# A nanobody against the strand face of a Phocaeicola DUF3237 protein

An aspartate stands out at this site, an acidic side chain among isoleucines, phenylalanines and other nonpolar residues, most of them on β-strands. The target is a DUF3237 domain-containing protein from Phocaeicola, possibly a single domain of it, and the binder is a nanobody. All structures and outcomes here come from computed models of the complex and their assessment, not from measurement.

Target sequence: MKEILTLIIFISNVFQVENDSVLVNMANFSGYAEGEYFKGDILPGAVDTQTVLPGGSTHLSARYMLKGIDQNEDSCHIYINNEVTSDTPKGYTQPTIVTDSRLLSSLITGKLVGKMDTTGGGFKIRIFVSGK

Starting nanobody: QVQLQESGGGLVQAGGSLRLSCAASGSIFSSFTFDWDRQAPGKQRELVATINFNGRTKYADSVKGRFTISRDNAKNTVYLQMNSLKPEDTAVYYCNARVNFLSMPLPLYWGQGTQVTVSS

Modelled complex:
């Protein structure tokens, strides 16, 4: 697998609503991306939406926009929807990326996988392109 | 901007019971996973009990069957019911909150601690 992005994420605010059928958390976050192919910042409006159903079933979706510079020093945006479902292996995520960078688009040749970790009071997400 | 305040500690005879409370302020309580940790003099801090945001619990082997962690989202409070207390339960008890990004928790908020002393 080839690492294409490293994200550093800090939670800022959390909002919640609950009724008898569902609990929803929305966690705002900030942060940045670093690495060989892209450097940039997470734009305002980033949110991790966590839905919990009766019985404990969950769906997790972090949606955010990055603005920065790719390896060719071109300004670009990266949209990420990073999801965790019941089929997601523990410690992994399933990201979807949309970008106007030709360089980054050329690197995305297969399925994306995210790996989660912690660092310095925040979260680290490394995004890889899988060979299959 | 979450603050945690523990209360309910004190002196109790062996075999007795105490109920600790951890009141959360400043943010939405029910999105957090909470731990109770304890630290006895001269010892390392150890995990006692965990309750995640969906209510699932875990306990250290040394307290299973005697301690119960619970949460009341309406009151923004986590509880530790401690029964059948032993002198080795003597410690400062700390509440901490773990915030989640996707499926990964990170402890970001800590209380100041409450002293529990169990006399023989």
């Amino acid at each position: 697998m080839k690492e294409i992005l490293t994200l550093i994420i800090f939670i800022s605010n959390v909002f919640q609503v609950e009724n008898d059928s569902v609990l929803v958390n929305m966690a705002n976050f900030s942060g940045y991306a670093e690495g060989e192919y892209f450097k940039g910042d997470i734009l305002p409006g980033a949110v991790d939406t966590q839905t919990v159903l009766p019985g404990g079933s969950t769906h997790l979706s972090a949606r955010y926009m990055l603005k920065g510079i790719d390896q060719n020093e071109d300004s670009c945006h990266i949209y990420i929807n990073n999801e965790v479902t019941s089929d997601t292996p523990k410690g992994y995520t399933q990201p979807t990326i949309v970008t106007d960078s030709r360089l980054l688009s050329s690197l995305i040749t297969g399925k994306l996988v995210g790996k989660m970790d912690t660092t310095g009071g925040g979260f680290k997400i490394r995004i890889f392109v899988s060979g299959k | 901007q979450v603050q945690l305040q523990e209360s309910g500690g004190g002196l109790v005879q062996a075999g007795g019971s105490l109920r600790l409370s951890c009141a959360a302020s400043g943010s939405i309580f029910s999105s957090f996973t909470f731990d109770w940790d304890r630290q006895a003099p001269g010892k390392q801090r150890e995990l006692v009990a965990t309750i995640n945001f969906n209510g699932r619990t875990k306990y250290a082997d040394s307290v299973k069957g005697r301690f119960t962690i619970s949460r009341d989202n309406a009151k923004n409070t986590v509880y530790l019911q401690m029964n059948s207390l032993k002198p080795e339960d003597t410690a400062v008890y700390y509440c901490n909150a773990r915030v989640n990004f996707l499926s990964m928790p990170l402890p970001l908020y800590w209380g100041q601690g409450t002293q529990v002393t169990v006399s023989s």

Numbering runs sequentially along each chain, without an antibody scheme. Each trial modifies the baseline, the best design so far.

## CDR1 and the middle of CDR3

The first trial, Ser30Asp + Phe101Tyr, gives a far poorer predicted binder. The nanobody's Ser30 has no steady contact, whereas its Phe101 lies against target Ile9, Ile11, Phe29, Ala62, Phe123, Ile125 and that aspartate, Asp48. The variant finds no reliable binding position. Burying a hydroxyl in this oily pocket may be costly, but the two substitutions cannot be separated.

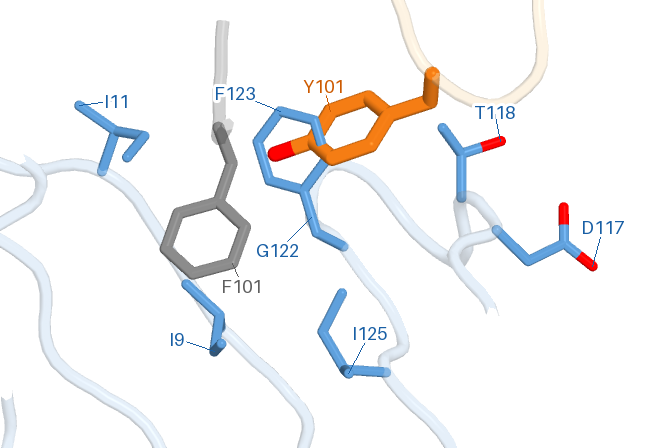
Phe101Tyr on the baseline pose near target Ile9, Ile11, Phe123 and Ile125, with the old side chain gray, the new one orange and target residues blue. In every panel, a dashed line is a polar contact in that particular model; the text counts only contacts that most of the models share.

Ser30Ala + Phe101Tyr is also a much poorer predicted binder, again without a dependable placement. Position 30 now carries a small, neutral side chain, so the acid is not needed to explain the loss. Suspicion shifts to the shared tyrosine.

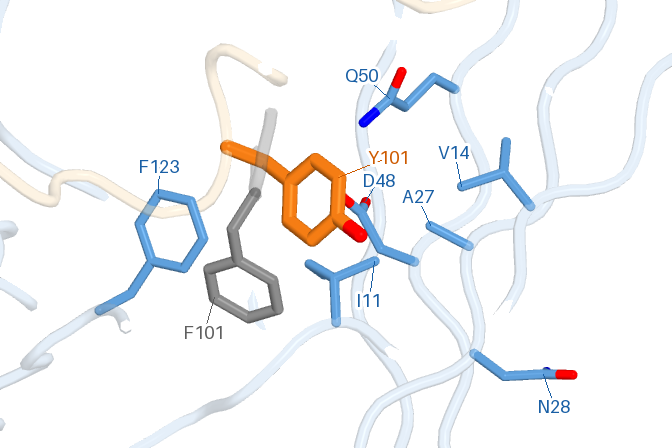
Phe101Tyr on the baseline pose near target Ile11, Asp48, Gln50 and Phe123.

## CDR2 and the strand around target Val14

Phe53Leu makes a better predicted binder. The nanobody's phenylalanine holds no lasting contact, while leucine settles against target Val14 and Gln16, and binder Ser31 gains a hydrogen bond to the Val14 backbone. A smaller, branched side chain seems to fit this strand better than a ring. The gain comes although binder Asn100 loses its backbone hydrogen bond to target Gln50 and binder Leu106 leaves target Thr118. Leu53 is carried forward.

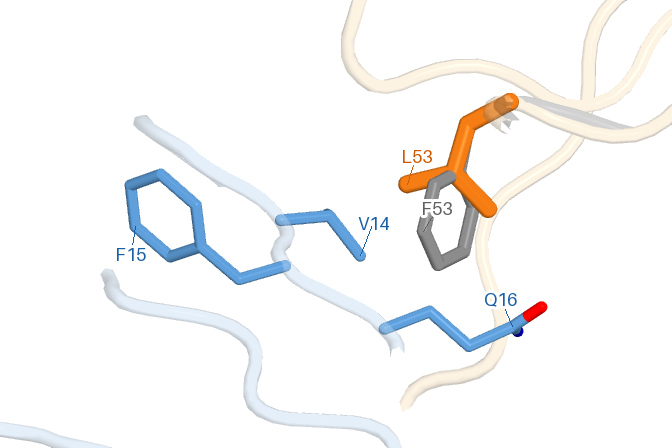
Phe53Leu beside target Val14, Phe15 and Gln16, with the old binder laid onto the new pose.

## Along CDR3 and its neighboring loops

With Ile28Met + Phe101Tyr, the nanobody is a far poorer predicted binder. In the baseline, its Ile28 rests on target Ser12, and its Phe101 now also reaches target Met116. The variant cannot be placed with confidence. Tyr101 is never tested alone, but the same result with three different partners suggests that the pocket has no room or hydrogen-bonding partner for its hydroxyl.

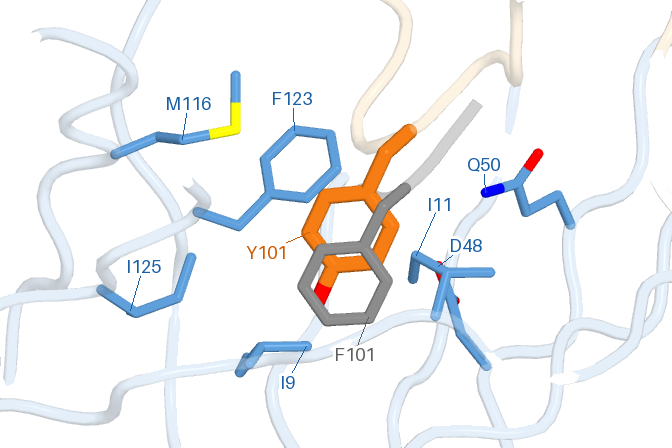
Phe101Tyr among target Ile9, Ile11, Asp48, Met116, Phe123 and Ile125.

Leu108Pro leaves a predicted binder of about the same quality. The leucine lies on target Gly122 and Phe123, and proline keeps neither contact. Other contacts reshuffle: binder Leu106 picks up Phe123 as binder Val99 loses it, and binder Asn100 regains its bond to target Gln50. Packing at position 108 appears dispensable, though the baseline keeps leucine.

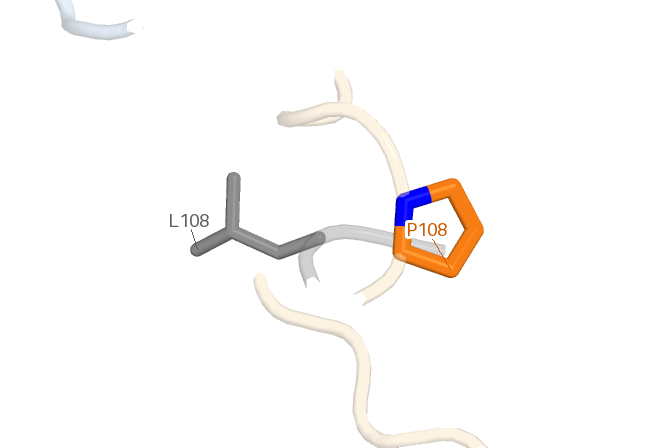
Leu108Pro, with the old binder laid onto the new pose and no target residue near enough to draw.

Phe101Pro on its own produces a much poorer predicted binder, with no credible docking. Proline probably cannot span the pocket from target Ile9 to Met116 as the phenyl ring does, and it also constrains the loop backbone.

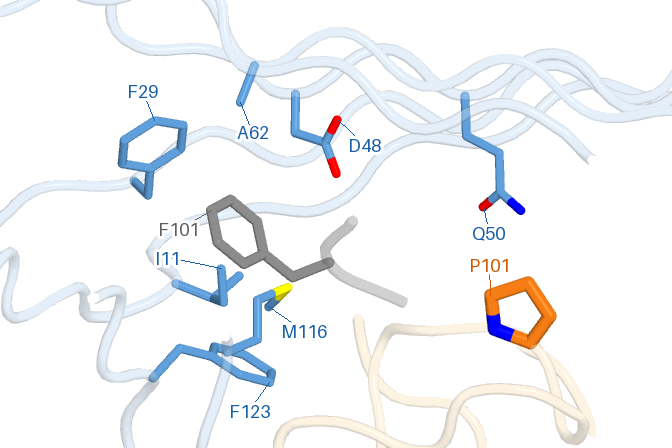
Phe101Pro on the baseline pose near target Ile11, Phe29, Asp48 and Phe123.

Phe101Ile + Met104Thr likewise yields a far poorer predicted binder. Besides the pocket ring, it removes the methionine that lies across target Met116, Asp117, Thr118 and Phe123, and the modelled placement becomes uncertain. Isoleucine is hydrophobic but shorter than phenylalanine and not flat, so shape may matter as well as polarity. The threonine could share the blame.

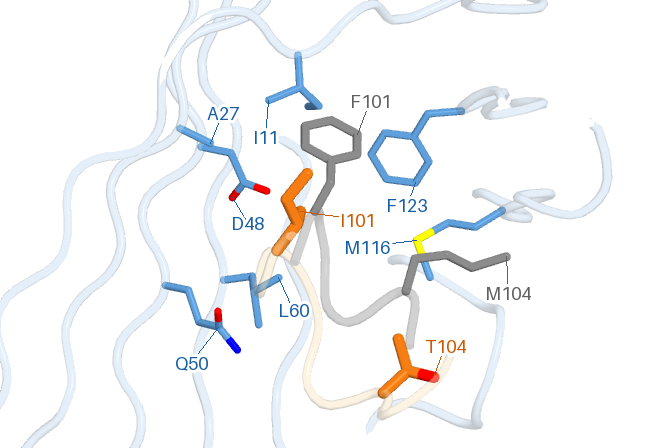
Phe101Ile + Met104Thr near target Ile11, Asp48, Leu60, Met116 and Phe123.

The pair Arg56Tyr + Phe101Pro is a much poorer predicted binder. Tyrosine cannot make the salt bridge that binder Arg56, in CDR2, forms with target Glu18. But Pro101 alone already leaves the nanobody without a settled position, as here, so this trial says little about that bridge.

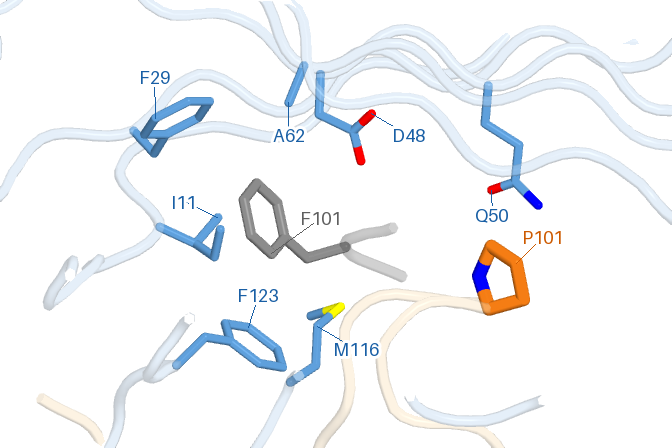
Phe101Pro on the baseline pose beside target Ile11, Phe29, Ala62 and Met116.

Phe101Lys turns the nanobody into a far poorer predicted binder. Lysine might in principle pair with target Asp48, yet no convincing complex emerges. The rest of the pocket is nonpolar, and a flexible, charged chain is probably a poor replacement for the ring.

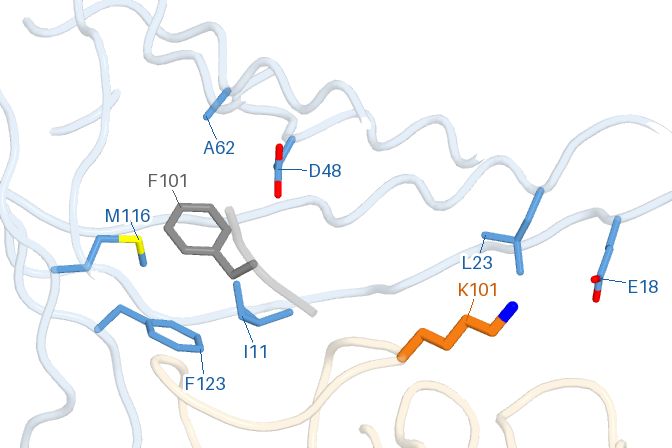
Phe101Lys on the baseline pose near target Ile11, Asp48, Met116 and Phe123.

Ser103Gly + Met104Glu gives a better predicted binder. The nanobody's Ser103 only grazes target Leu60 and Val84, and glycine still brushes Leu60. Glu104 keeps the methionine's contact with target Met116 but gives up Asp117, Thr118 and Phe123. Binder Leu106 gains target Gly122 and Phe123, while binder Leu108 leaves Phe123 and binder Tyr109 loses its packing and hydrogen bond with target Gly121.

The contacts do not readily explain the improvement. Glycine may ease the turn of the loop, or glutamate may suit a partly exposed position. Both are kept.

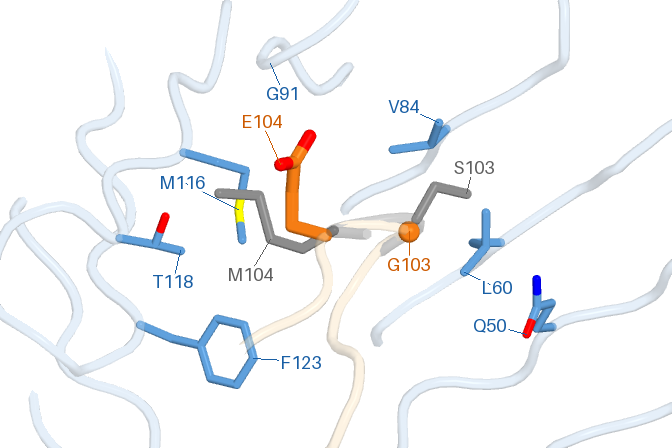
Ser103Gly + Met104Glu near target Leu60, Val84, Met116, Thr118 and Phe123.

## CDR1 and the flanks of the pocket

A better predicted binder results from Ile28Asn + Asn100Thr. Binder residue 28 only skims target Ser12 and Asn13, before and after, though an amide may suit those polar neighbors. Binder Asn100 lightly touches target Ile11, Ala27, Asp48 and Phe123, whereas Thr100 forms the backbone hydrogen bond to target Gln50. Asparagine makes that bond in some earlier models, so threonine may simply steady a favorable loop shape. Both substitutions join the baseline, with the credit undivided.

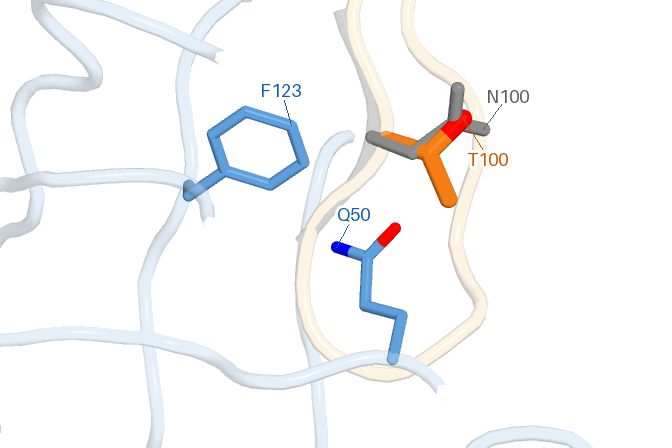
Asn100Thr beside target Gln50 and Phe123.

Leu102Lys + Leu106Asn is a far poorer predicted binder. The nanobody's Leu102 nestles among target Asp48, Leu60, Ala62, Asn82, Val84 and Met116, with its backbone hydrogen-bonded to Asp48, and its Leu106 covers target Gly122 and Phe123. Neither replacement holds a steady contact, and binder Phe101 slips from target Ala62. These surfaces appear to prefer nonpolar side chains, although the trial does not show which leucine matters more.

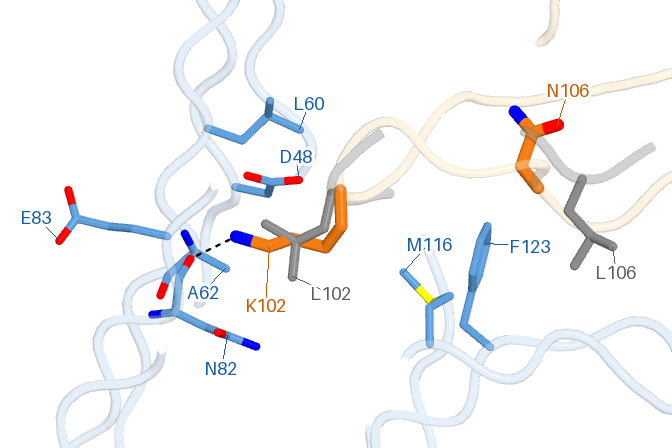
Leu102Lys + Leu106Asn near target Asp48, Leu60, Ala62, Asn82, Met116 and Phe123.

Asn28Asp + Ser31Asn makes a poorer predicted binder. Asp28 loses the light contact with target Ser12 and Asn13. Asn31 preserves the serine's packing on target Asn13 and Val14 and its bond to the Val14 backbone, and adds a bond to the Ser12 backbone. However, binder Leu53 and Asn54 lose some of their hold on target Gln16, and binder Leu102 leaves target Met116. The extra hydrogen bond may come at the price of shifting the neighboring loops, or the new charge may be unwelcome.

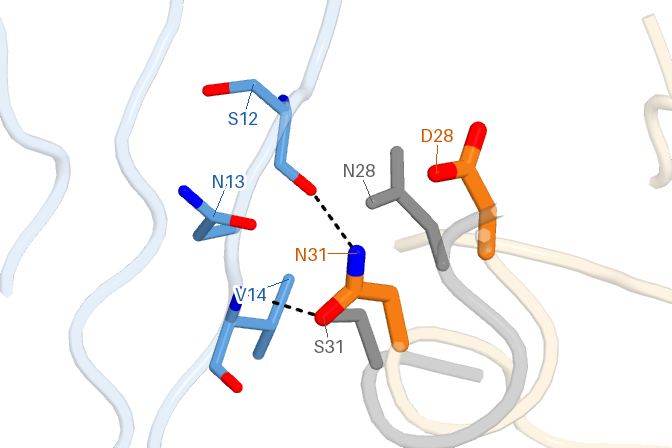
Asn28Asp + Ser31Asn beside target Ser12, Asn13 and Val14.

## The stretch from target Ile11 to Glu18

With Asn54Gly + Val99Phe, the nanobody becomes a better predicted binder. Phe99 keeps the valine's contacts with target Ile11 and Phe123 and extends to Val14, plausibly covering more of the nonpolar surface. Asn54 rests against target Gln16 and hydrogen-bonds to it, whereas Gly54 binds it through the binder's backbone alone. Binder Asn52 also loses a bond to Gln16, and binder Arg56 loses packing on target Glu18, while binder Leu106 regains target Thr118. Better packing may outweigh the lost polar contacts, but neither substitution is isolated. Both are carried forward.

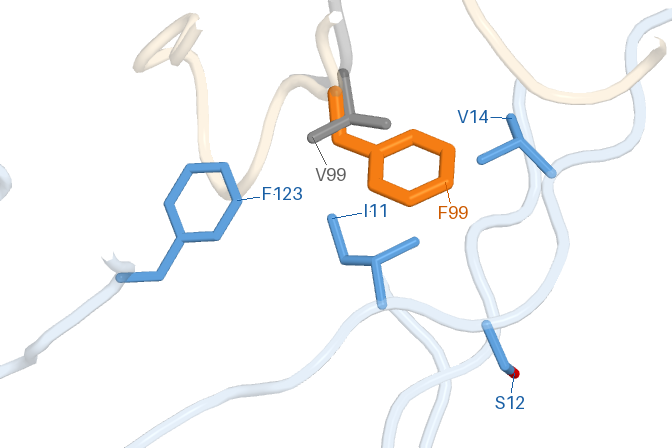
Val99Phe near target Ile11, Ser12, Val14 and Phe123.

Leu53Tyr gives a much poorer predicted binder. The tyrosine abandons target Val14 and Gln16 for Asn25. Binder Ser31 loses its packing on target Asn13 and its bond to the Val14 backbone, and binder Leu102 comes off target Leu60. As with the original phenylalanine, an aromatic ring seems too bulky to seat against this strand.

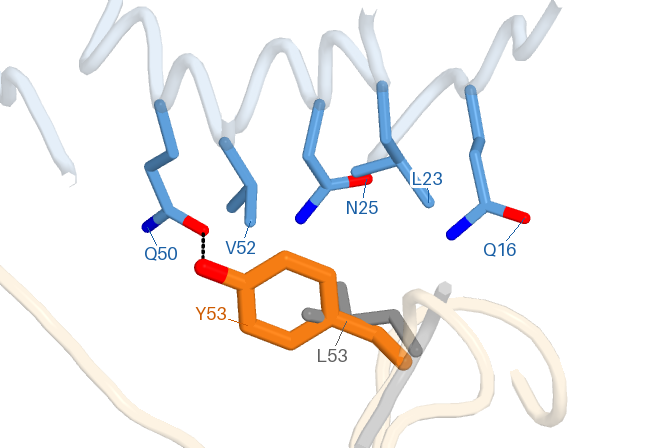
Leu53Tyr near target Gln16, Leu23, Asn25 and Gln50, with the old binder laid onto the new pose.

## The whole interface

The best design carries Ile28Asn + Phe53Leu + Asn54Gly + Val99Phe + Asn100Thr + Ser103Gly + Met104Glu. It is a far better predicted binder than the starting nanobody, with a confidently modelled interface.

Final nanobody: QVQLQESGGGLVQAGGSLRLSCAASGSNFSSFTFDWDRQAPGKQRELVATINLGGRTKYADSVKGRFTISRDNAKNTVYLQMNSLKPEDTAVYYCNARFTFLGEPLPLYWGQGTQVTVSS

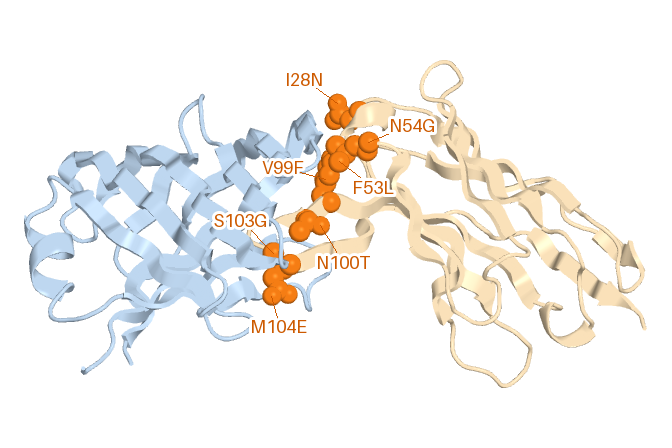
The final complex, with the target pale blue, the binder pale orange and side chains that differ from the start shown as orange spheres.

The predictions favor a hydrophobic CDR3 built around Phe101, in the target pocket lined by Ile9, Ile11, Phe29, Met116, Phe123 and Ile125. Nonpolar side chains flank it: binder Leu102 by target Leu60 and Val84, Leu106 over target Phe123, and Phe99 across target Ile11 and Val14. Target Asp48 and Gln50 are met by backbone hydrogen bonds from binder Leu102 and Thr100.

Along the neighboring strand, the models favor a compact aliphatic residue at binder position 53. Around it, Asn28 and Ser31 bond to the backbone of target Ser12 and Val14, Gly54 bonds to target Gln16, and Arg56 pairs with target Glu18. Binder positions 103, 104 and 108 appear more tolerant.

The predictions argue against every tested replacement of binder Phe101, even tyrosine, and against aromatic rings at position 53. They also disfavor making both Leu102 and Leu106 polar, and combining Asp28 with Asn31. Lysine at 101 or 102 shows no sign of benefiting from target Asp48.